Stepwise changes to a minibinder against RidA

The starting design is a 65-residue minibinder that lays its first strand along an edge strand of the target, the enamine deaminase RidA from Pseudomonadota, and rests its first helix on the adjoining sheet. All structures and binding effects described here are computed, and none is measured.

Target sequence: MIERHIPTPIMHRAVRANGLIFFGGITADDSSADMAGQTQQVLAKLERYLAELGSDKSKVVAATLYVTDLGQKKAMNEVWTQWFGAEFLPARATLGVSDLGEGTLLELVATAEA

Starting binder sequence: SDEELDEEILVMYAVYQGLLRAFAAGDKPVKVYADNDPNDRMTTYRRSDVPAVLRRLLRLIRRRQ

The binder's Lys31, Tyr33 and Asp35 form backbone hydrogen bonds with the target's Gly96, Thr94 and Arg92, while Val30 and Val32 lie against target Leu95. Asp35 also forms salt bridges with target Lys73 and Arg92, and Asp40 pairs with Lys73. On the binder's helix, Leu10 and Val11 cover target Ala91, and Arg21 reaches target Tyr66 and Glu107.

Each step modifies the best design so far, called the incumbent. Throughout, residues named with numbers below 60 are the binder's, and those above 60 are the target's.

Step 1 combines Val11→Ile and Lys31→Glu, at positions touching target Ala91 and Leu70 respectively. The pair is predicted to weaken binding and is dropped. Both new residues keep the old contacts, but Asp35 no longer rests on target Ala93. A small shift in seating is possible, and either change could be responsible.

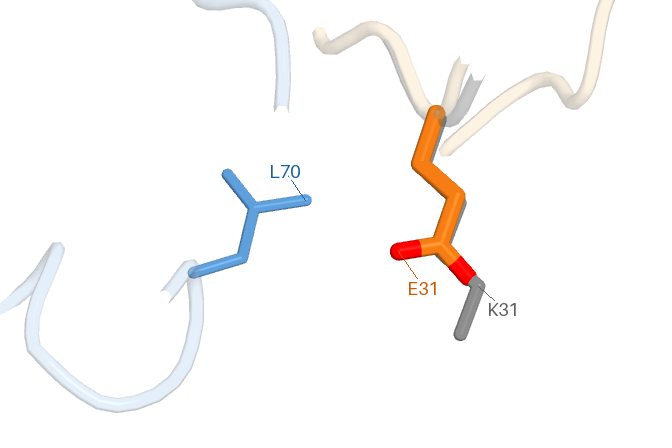
Lys31→Glu beside target Leu70, with the old side chain in gray, the new one in orange and target residues in blue. Only one of the repeated predictions is pictured each time, with dashes for its possible hydrogen bonds; the description keeps to bonds found in a majority of the models.

Step 2 makes Arg21→Lys and Lys31→Ile. Arg21 lies on target Tyr66 and forms a salt bridge with Glu107, while Lys31 touches Leu70. Predicted binding weakens sharply, and the binder can no longer be placed reliably. Lysine keeps the charge but lacks arginine's reach and flat guanidinium group, which may matter here, although the isoleucine could also contribute.

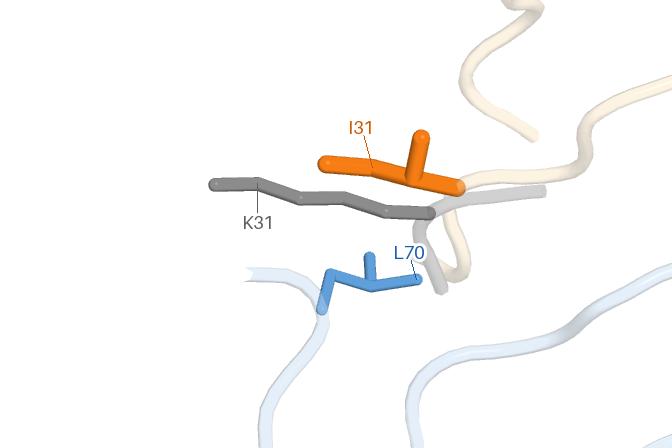
Lys31→Ile next to target Leu70.

Step 3 is the single change Leu10→Phe, where leucine sits against target Ala62 and Ala91. This is predicted to weaken binding greatly. The ring touches Val61 and Ala62 and gives up Ala91, suggesting that a large aromatic group cannot settle where the leucine does.

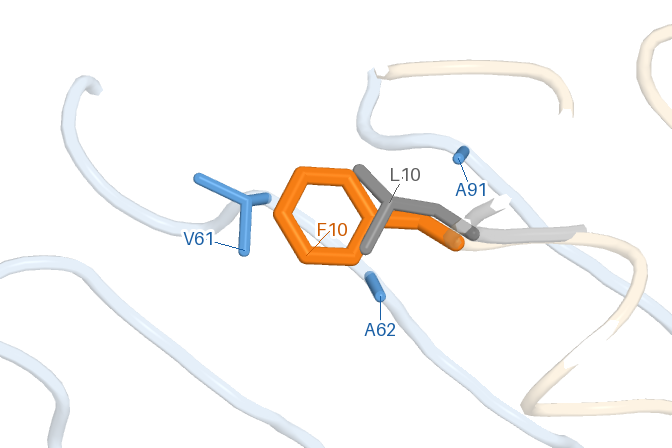
Leu10→Phe among target Val61, Ala62 and Ala91.

Step 4 pairs Leu10→Ile with Ala14→Ile. Leu10 contacts target Ala62 and Ala91, whereas Ala14 only grazes Ala63, Thr64 and Ala93. Together the changes are predicted to strengthen binding, and both enter the incumbent. Ile10 retains only Ala91, while Ile14 presses against Arg92 and Ala93. Filling space under the helix is a plausible benefit, but the effects are not separated.

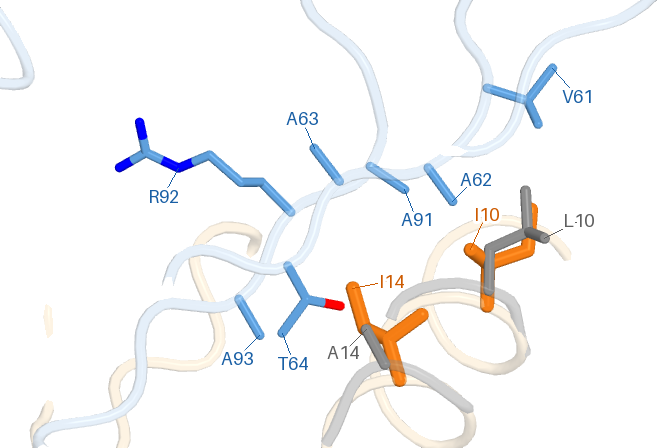
Leu10→Ile and Ala14→Ile facing target Val61 to Thr64 and Ala91 to Ala93.

Step 5 introduces Glu7→Gln and Val11→Met. In the incumbent, both original residues brush target Ala91, and Val11 also brushes Arg92. Binding is predicted to weaken severely, with no dependable bound arrangement. Such light contacts do not explain the size of the loss.

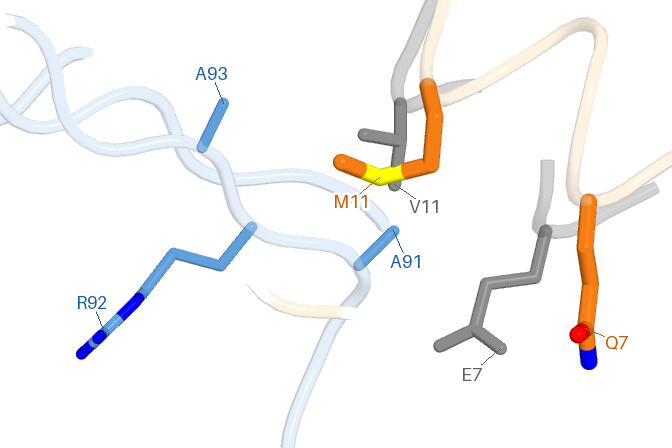
Glu7→Gln and Val11→Met near target Ala91, Arg92 and Ala93.

Step 6 tries Lys31→Arg, at the residue that leans on target Leu70 and hydrogen-bonds to Gly96. Predicted binding is essentially unchanged, so lysine stays. Arginine reproduces both contacts, as is reasonable for another long, positive side chain on the same backbone.

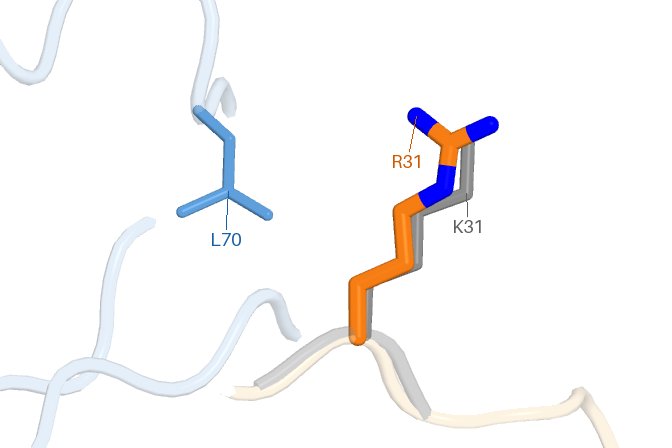
Lys31→Arg alongside target Leu70.

Step 7 applies Val11→Glu and Gly18→Met. Val11 lightly touches target Ala91 and Arg92, and Gly18 just reaches Tyr66 and Leu95. The combination is predicted to weaken binding greatly, and the binder's position becomes uncertain. Methionine may not fit where glycine lets the helix approach the sheet, or glutamate may be poorly tolerated beside Ala91.

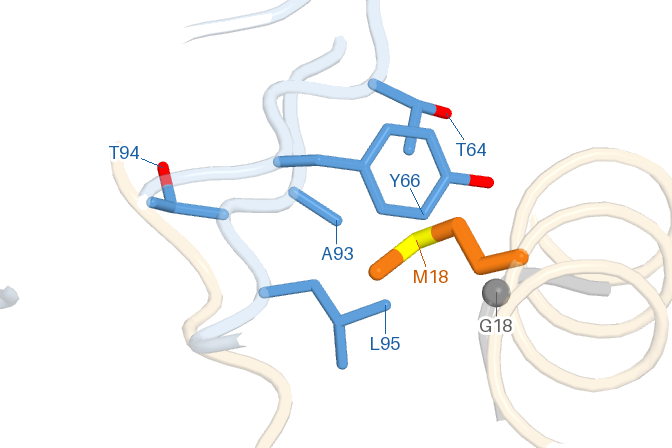
Gly18→Met opposite target Thr64, Tyr66 and Ala93 to Leu95.

Step 8 makes Ala34→Met and Asp35→Asn. Ala34 skims target Arg92 and Ala93. Asp35 rests on both, pairs with the charges of Lys73 and Arg92, and hydrogen-bonds to Thr94. Modelled binding weakens. Asn35 keeps only the backbone bond to Arg92, Met34 hardly engages, and Asp40 loses Lys73, although Asn36 gains contact with Arg92. Removing a negative charge between positive target residues is the likelier cause.

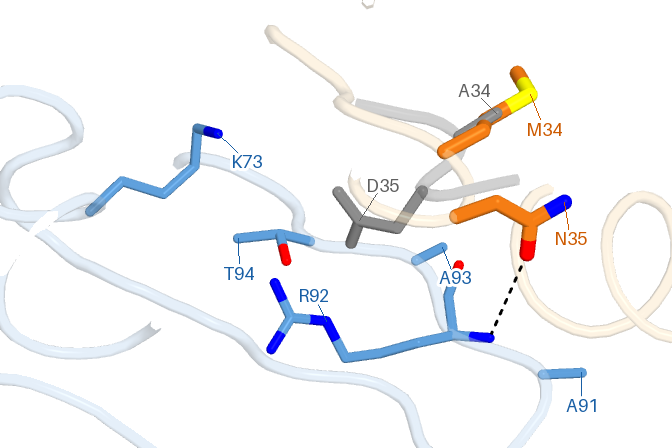
Ala34→Met and Asp35→Asn with target Lys73 and Ala91 to Thr94.

Step 9 couples Ile14→Ala with Ala34→Arg. Both old residues face target Arg92 and Ala93, Ile14 closely and Ala34 loosely. Predicted binding stays about level, and the incumbent stands. Ala14 now touches Thr64, Ile10 picks up Ala62, and Arg34 only grazes Arg92. The helix may resettle to compensate, which cautions against crediting step 4 to Ile14 alone.

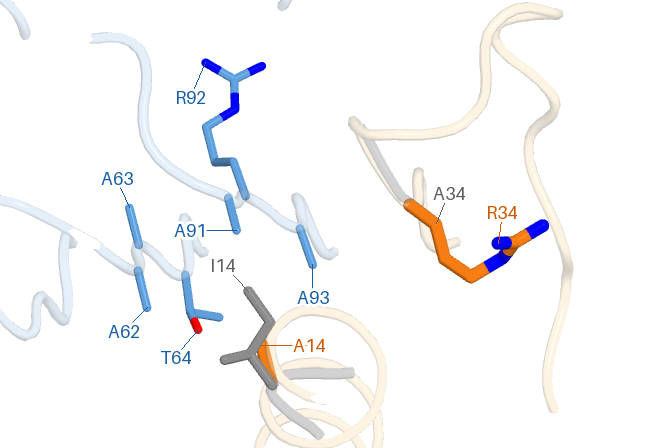
Ile14→Ala and Ala34→Arg near target Ala62 to Thr64 and Ala91 to Ala93.

Step 10 is Ile14→Leu alone, replacing the side chain that lies on target Arg92 and Ala93. It is predicted to strengthen binding and is carried forward. Leu14 keeps Arg92 and exchanges Ala93 for Ala62, spanning neighbouring target strands. The two side chains are the same size, so shape probably matters, perhaps along with leucine's greater preference for helices.

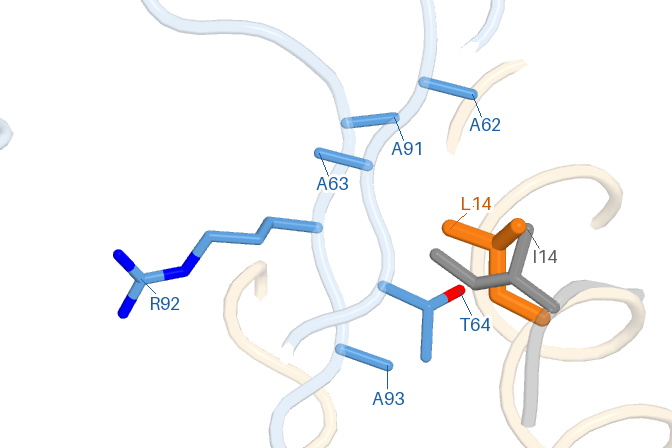
Ile14→Leu over target Ala62 to Thr64 and Ala91 to Ala93.

Step 11 tests Thr44→Val on the binder's second strand, where threonine has no lasting contact with the target. The computed effect is negligible, and the change is not kept. Valine likewise stays out of the interface.

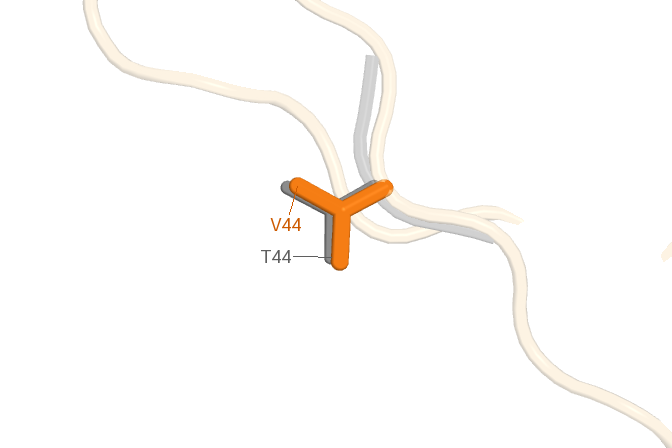
Thr44→Val, with no target residue near enough to draw.

Step 12 makes Ile10→Leu and Pro29→Thr. Ile10 touches target Ala91, and Pro29 lies in a loop without a regular target partner. Binding is predicted to strengthen, making this the incumbent. Leu10 again covers both Ala62 and Ala91. Thr29 forms no stable contact, but nearby Asp27 now hydrogen-bonds to target Ser98, including its backbone. Better helix packing, a loop freed from proline's constraint, or both could account for the gain.

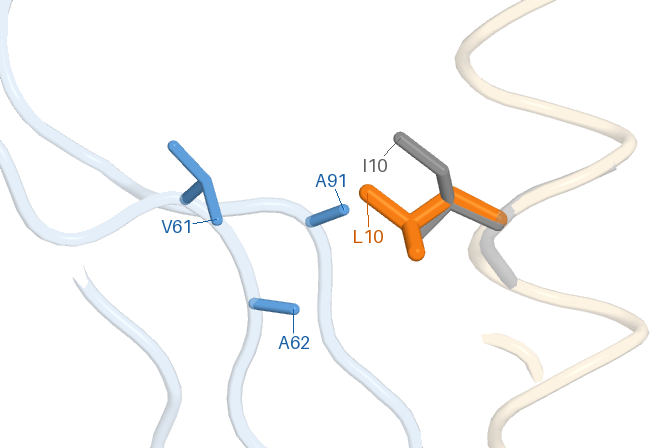
Ile10→Leu beside target Val61, Ala62 and Ala91.

Step 13 brings in Val11→Leu and Asn36→Arg. Val11 sits on target Ala91, and Asn36 brushes Arg92. A large weakening of binding is predicted. Leu11 still meets Ala91 and Asp27 adds contact with Ser98, but Arg36 finds no steady partner, Asp35 leaves Ala93, and Asp40 loses its bridge to Lys73. An added positive charge may unsettle this acidic loop as it faces a positive patch, though Leu11 may share the blame.

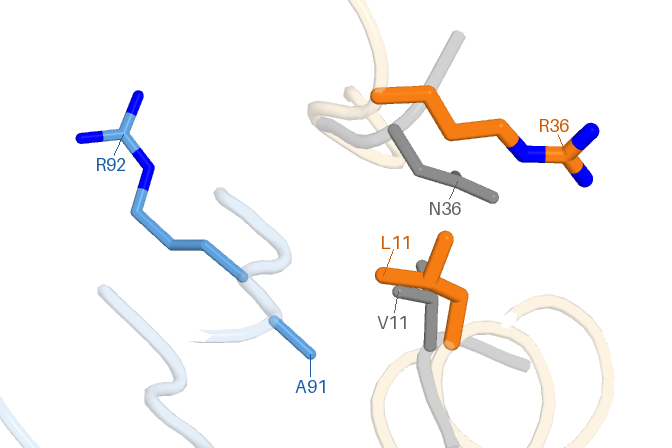
Val11→Leu and Asn36→Arg near target Ala91 and Arg92.

Step 14 joins Leu10→Trp with Tyr33→Arg. Leu10 covers target Ala62 and Ala91, and Tyr33 lies across Leu70 and Lys73. These changes are predicted to weaken binding markedly. Trp10 extends to Val61, while Val11 loses Ala91 and Asp35 loses its backbone bond to Arg92. Arg33 leaves Leu70 and puts its charge close to Lys73. Both crowding, as suspected in step 3, and charge repulsion are plausible.

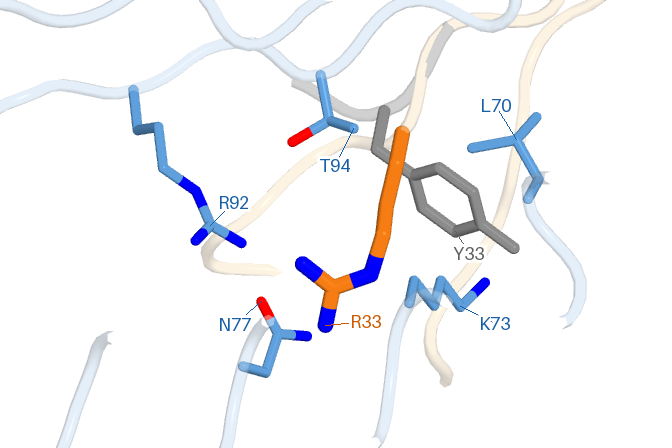
Tyr33→Arg among target Leu70, Lys73, Asn77, Arg92 and Thr94.

Step 15 tries Val11→Ile and Asp27→Glu, at residues that respectively touch target Ala91 and hydrogen-bond to Ser98. Predicted binding weakens. Glu27 preserves those bonds and adds contact with Val97 and Ser98, and Ile11 stays on Ala91, yet Asp35 loses Ala93. The same loss accompanies Val11→Ile in step 1, which casts suspicion on the extra bulk at position 11.

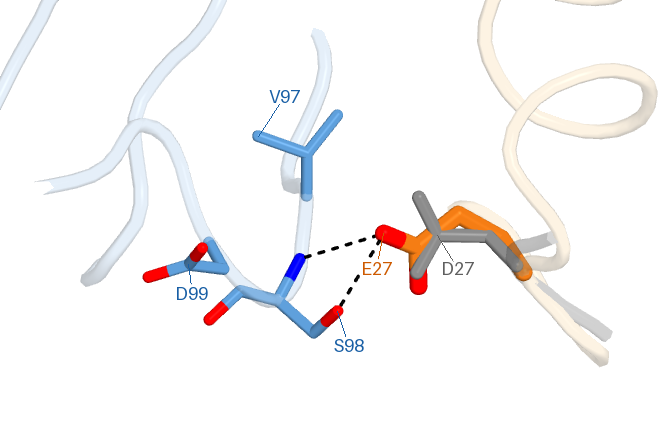
Asp27→Glu by target Val97, Ser98 and Asp99.

Step 16 makes Leu19→Thr and Tyr33→Gln. Leu19 has marginal contact with target Leu95, and Tyr33 rests on Leu70 and Lys73. The pair is predicted to weaken binding substantially. Gln33 retains Lys73 and the backbone bond to Thr94 but lets go of Leu70, which binder Met42 now touches. Val11 loses Ala91, Asp35 loses Ala93, and Asp40 loses Lys73. The missing ring may help seat the whole interface, though threonine could also destabilise the helix.

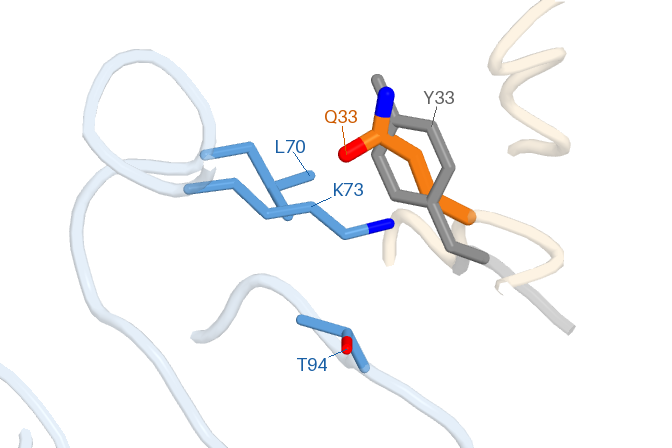
Tyr33→Gln with target Leu70, Lys73 and Thr94.

Step 17 combines Lys31→His, at the contact with target Leu70 and Gly96, and Ala34→Asp, where alanine just reaches Arg92. Computed binding is much weaker. His31 keeps lysine's contacts, while Asp34 has no steady partner. Asp27 and Tyr33 gain some packing, but Val11 leaves Ala91, and Asp35 loses both Ala93 and its backbone bond to Arg92. Aspartate is generally unfavourable in strands and may disturb this end of the pairing.

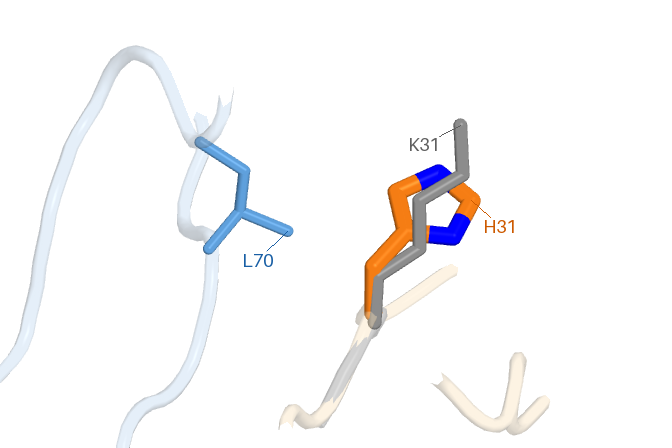
Lys31→His next to target Leu70.

Step 18 applies Leu14→Phe and Tyr33→Glu. Leu14 spans target Ala62 and Arg92, and Tyr33 covers Leu70 and Lys73. Binding is predicted to weaken drastically, and no trustworthy complex emerges. Phenylalanine may overfill the space under the helix, and glutamate offers Leu70 little nonpolar surface, but neither effect is isolated.

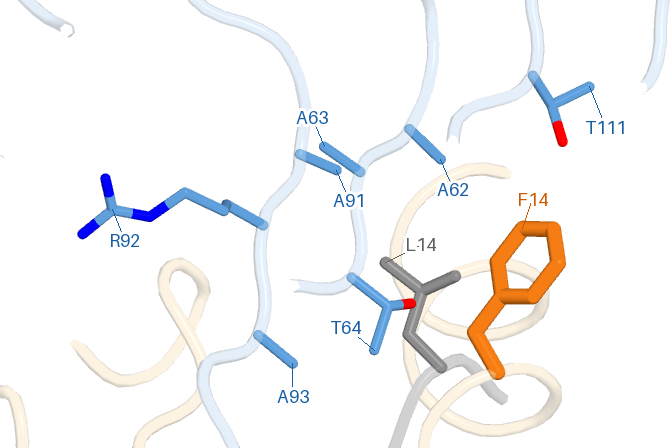
Leu14→Phe facing target Ala62 to Thr64, Ala91 to Ala93 and Thr111.

Step 19 makes Lys31→Glu and Leu54→Arg. Lys31 contacts target Leu70 and Gly96, while Leu54, on the binder's second helix, has no persistent target contact. Predicted binding is about the same, and the incumbent remains. Glu31 maintains both contacts and Arg54 adds none. Charge at position 31 seems to matter little, which again points toward Val11→Ile as the cost in step 1.

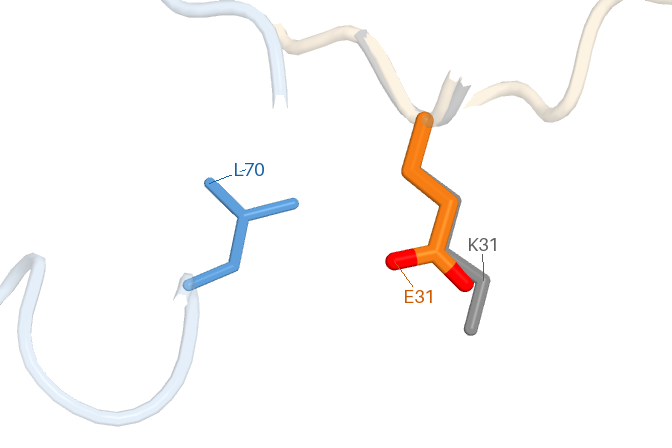
Lys31→Glu alongside target Leu70.

The best design is the incumbent from step 12, which has a confidently modelled interface and is predicted to bind far more strongly than the start. Because position 10 returns to leucine, its net changes are just Ala14→Leu and Pro29→Thr.

Final binder sequence: SDEELDEEILVMYLVYQGLLRAFAAGDKTVKVYADNDPNDRMTTYRRSDVPAVLRRLLRLIRRRQ

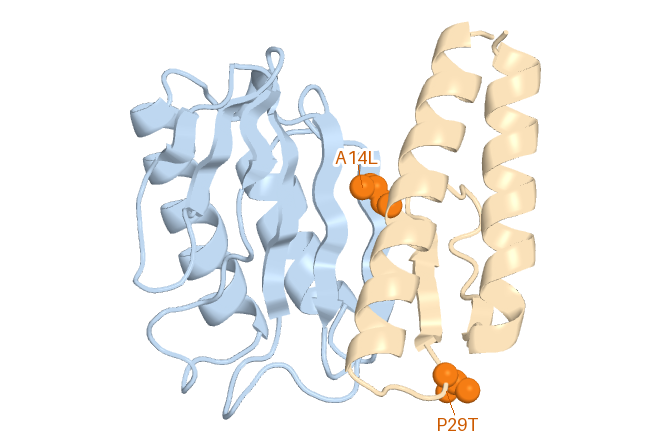
The final complex, with the target in pale blue, the binder in pale orange and side chains that differ from the start as orange spheres.

The predictions favour a binder strand paired with the target's edge from Arg92 to Gly96, with valines at 30 and 32 against Leu95 and tyrosine at 33 across Leu70 and Lys73. Position 31 appears to accept long side chains of either charge. Aspartates at 35 and 40 complement the positive patch of Lys73 and Arg92, and at the other end of the strand Asp27 reaches Ser98.

On the helix, the predictions favour medium aliphatic side chains over the target's alanine-rich surface: leucine at 10 and 14, and valine at 11. They also support keeping Gly18 close to the sheet and Arg21 on Tyr66 and Glu107. The clearest thing to avoid is an aromatic ring at 10. On the less certain evidence of paired changes, the predictions also disfavour larger residues at 11 or 18, a ring at 14, replacing Tyr33, neutralising Asp35, aspartate at 34, and positive charges at 33 or 36 near the target's Lys73 and Arg92.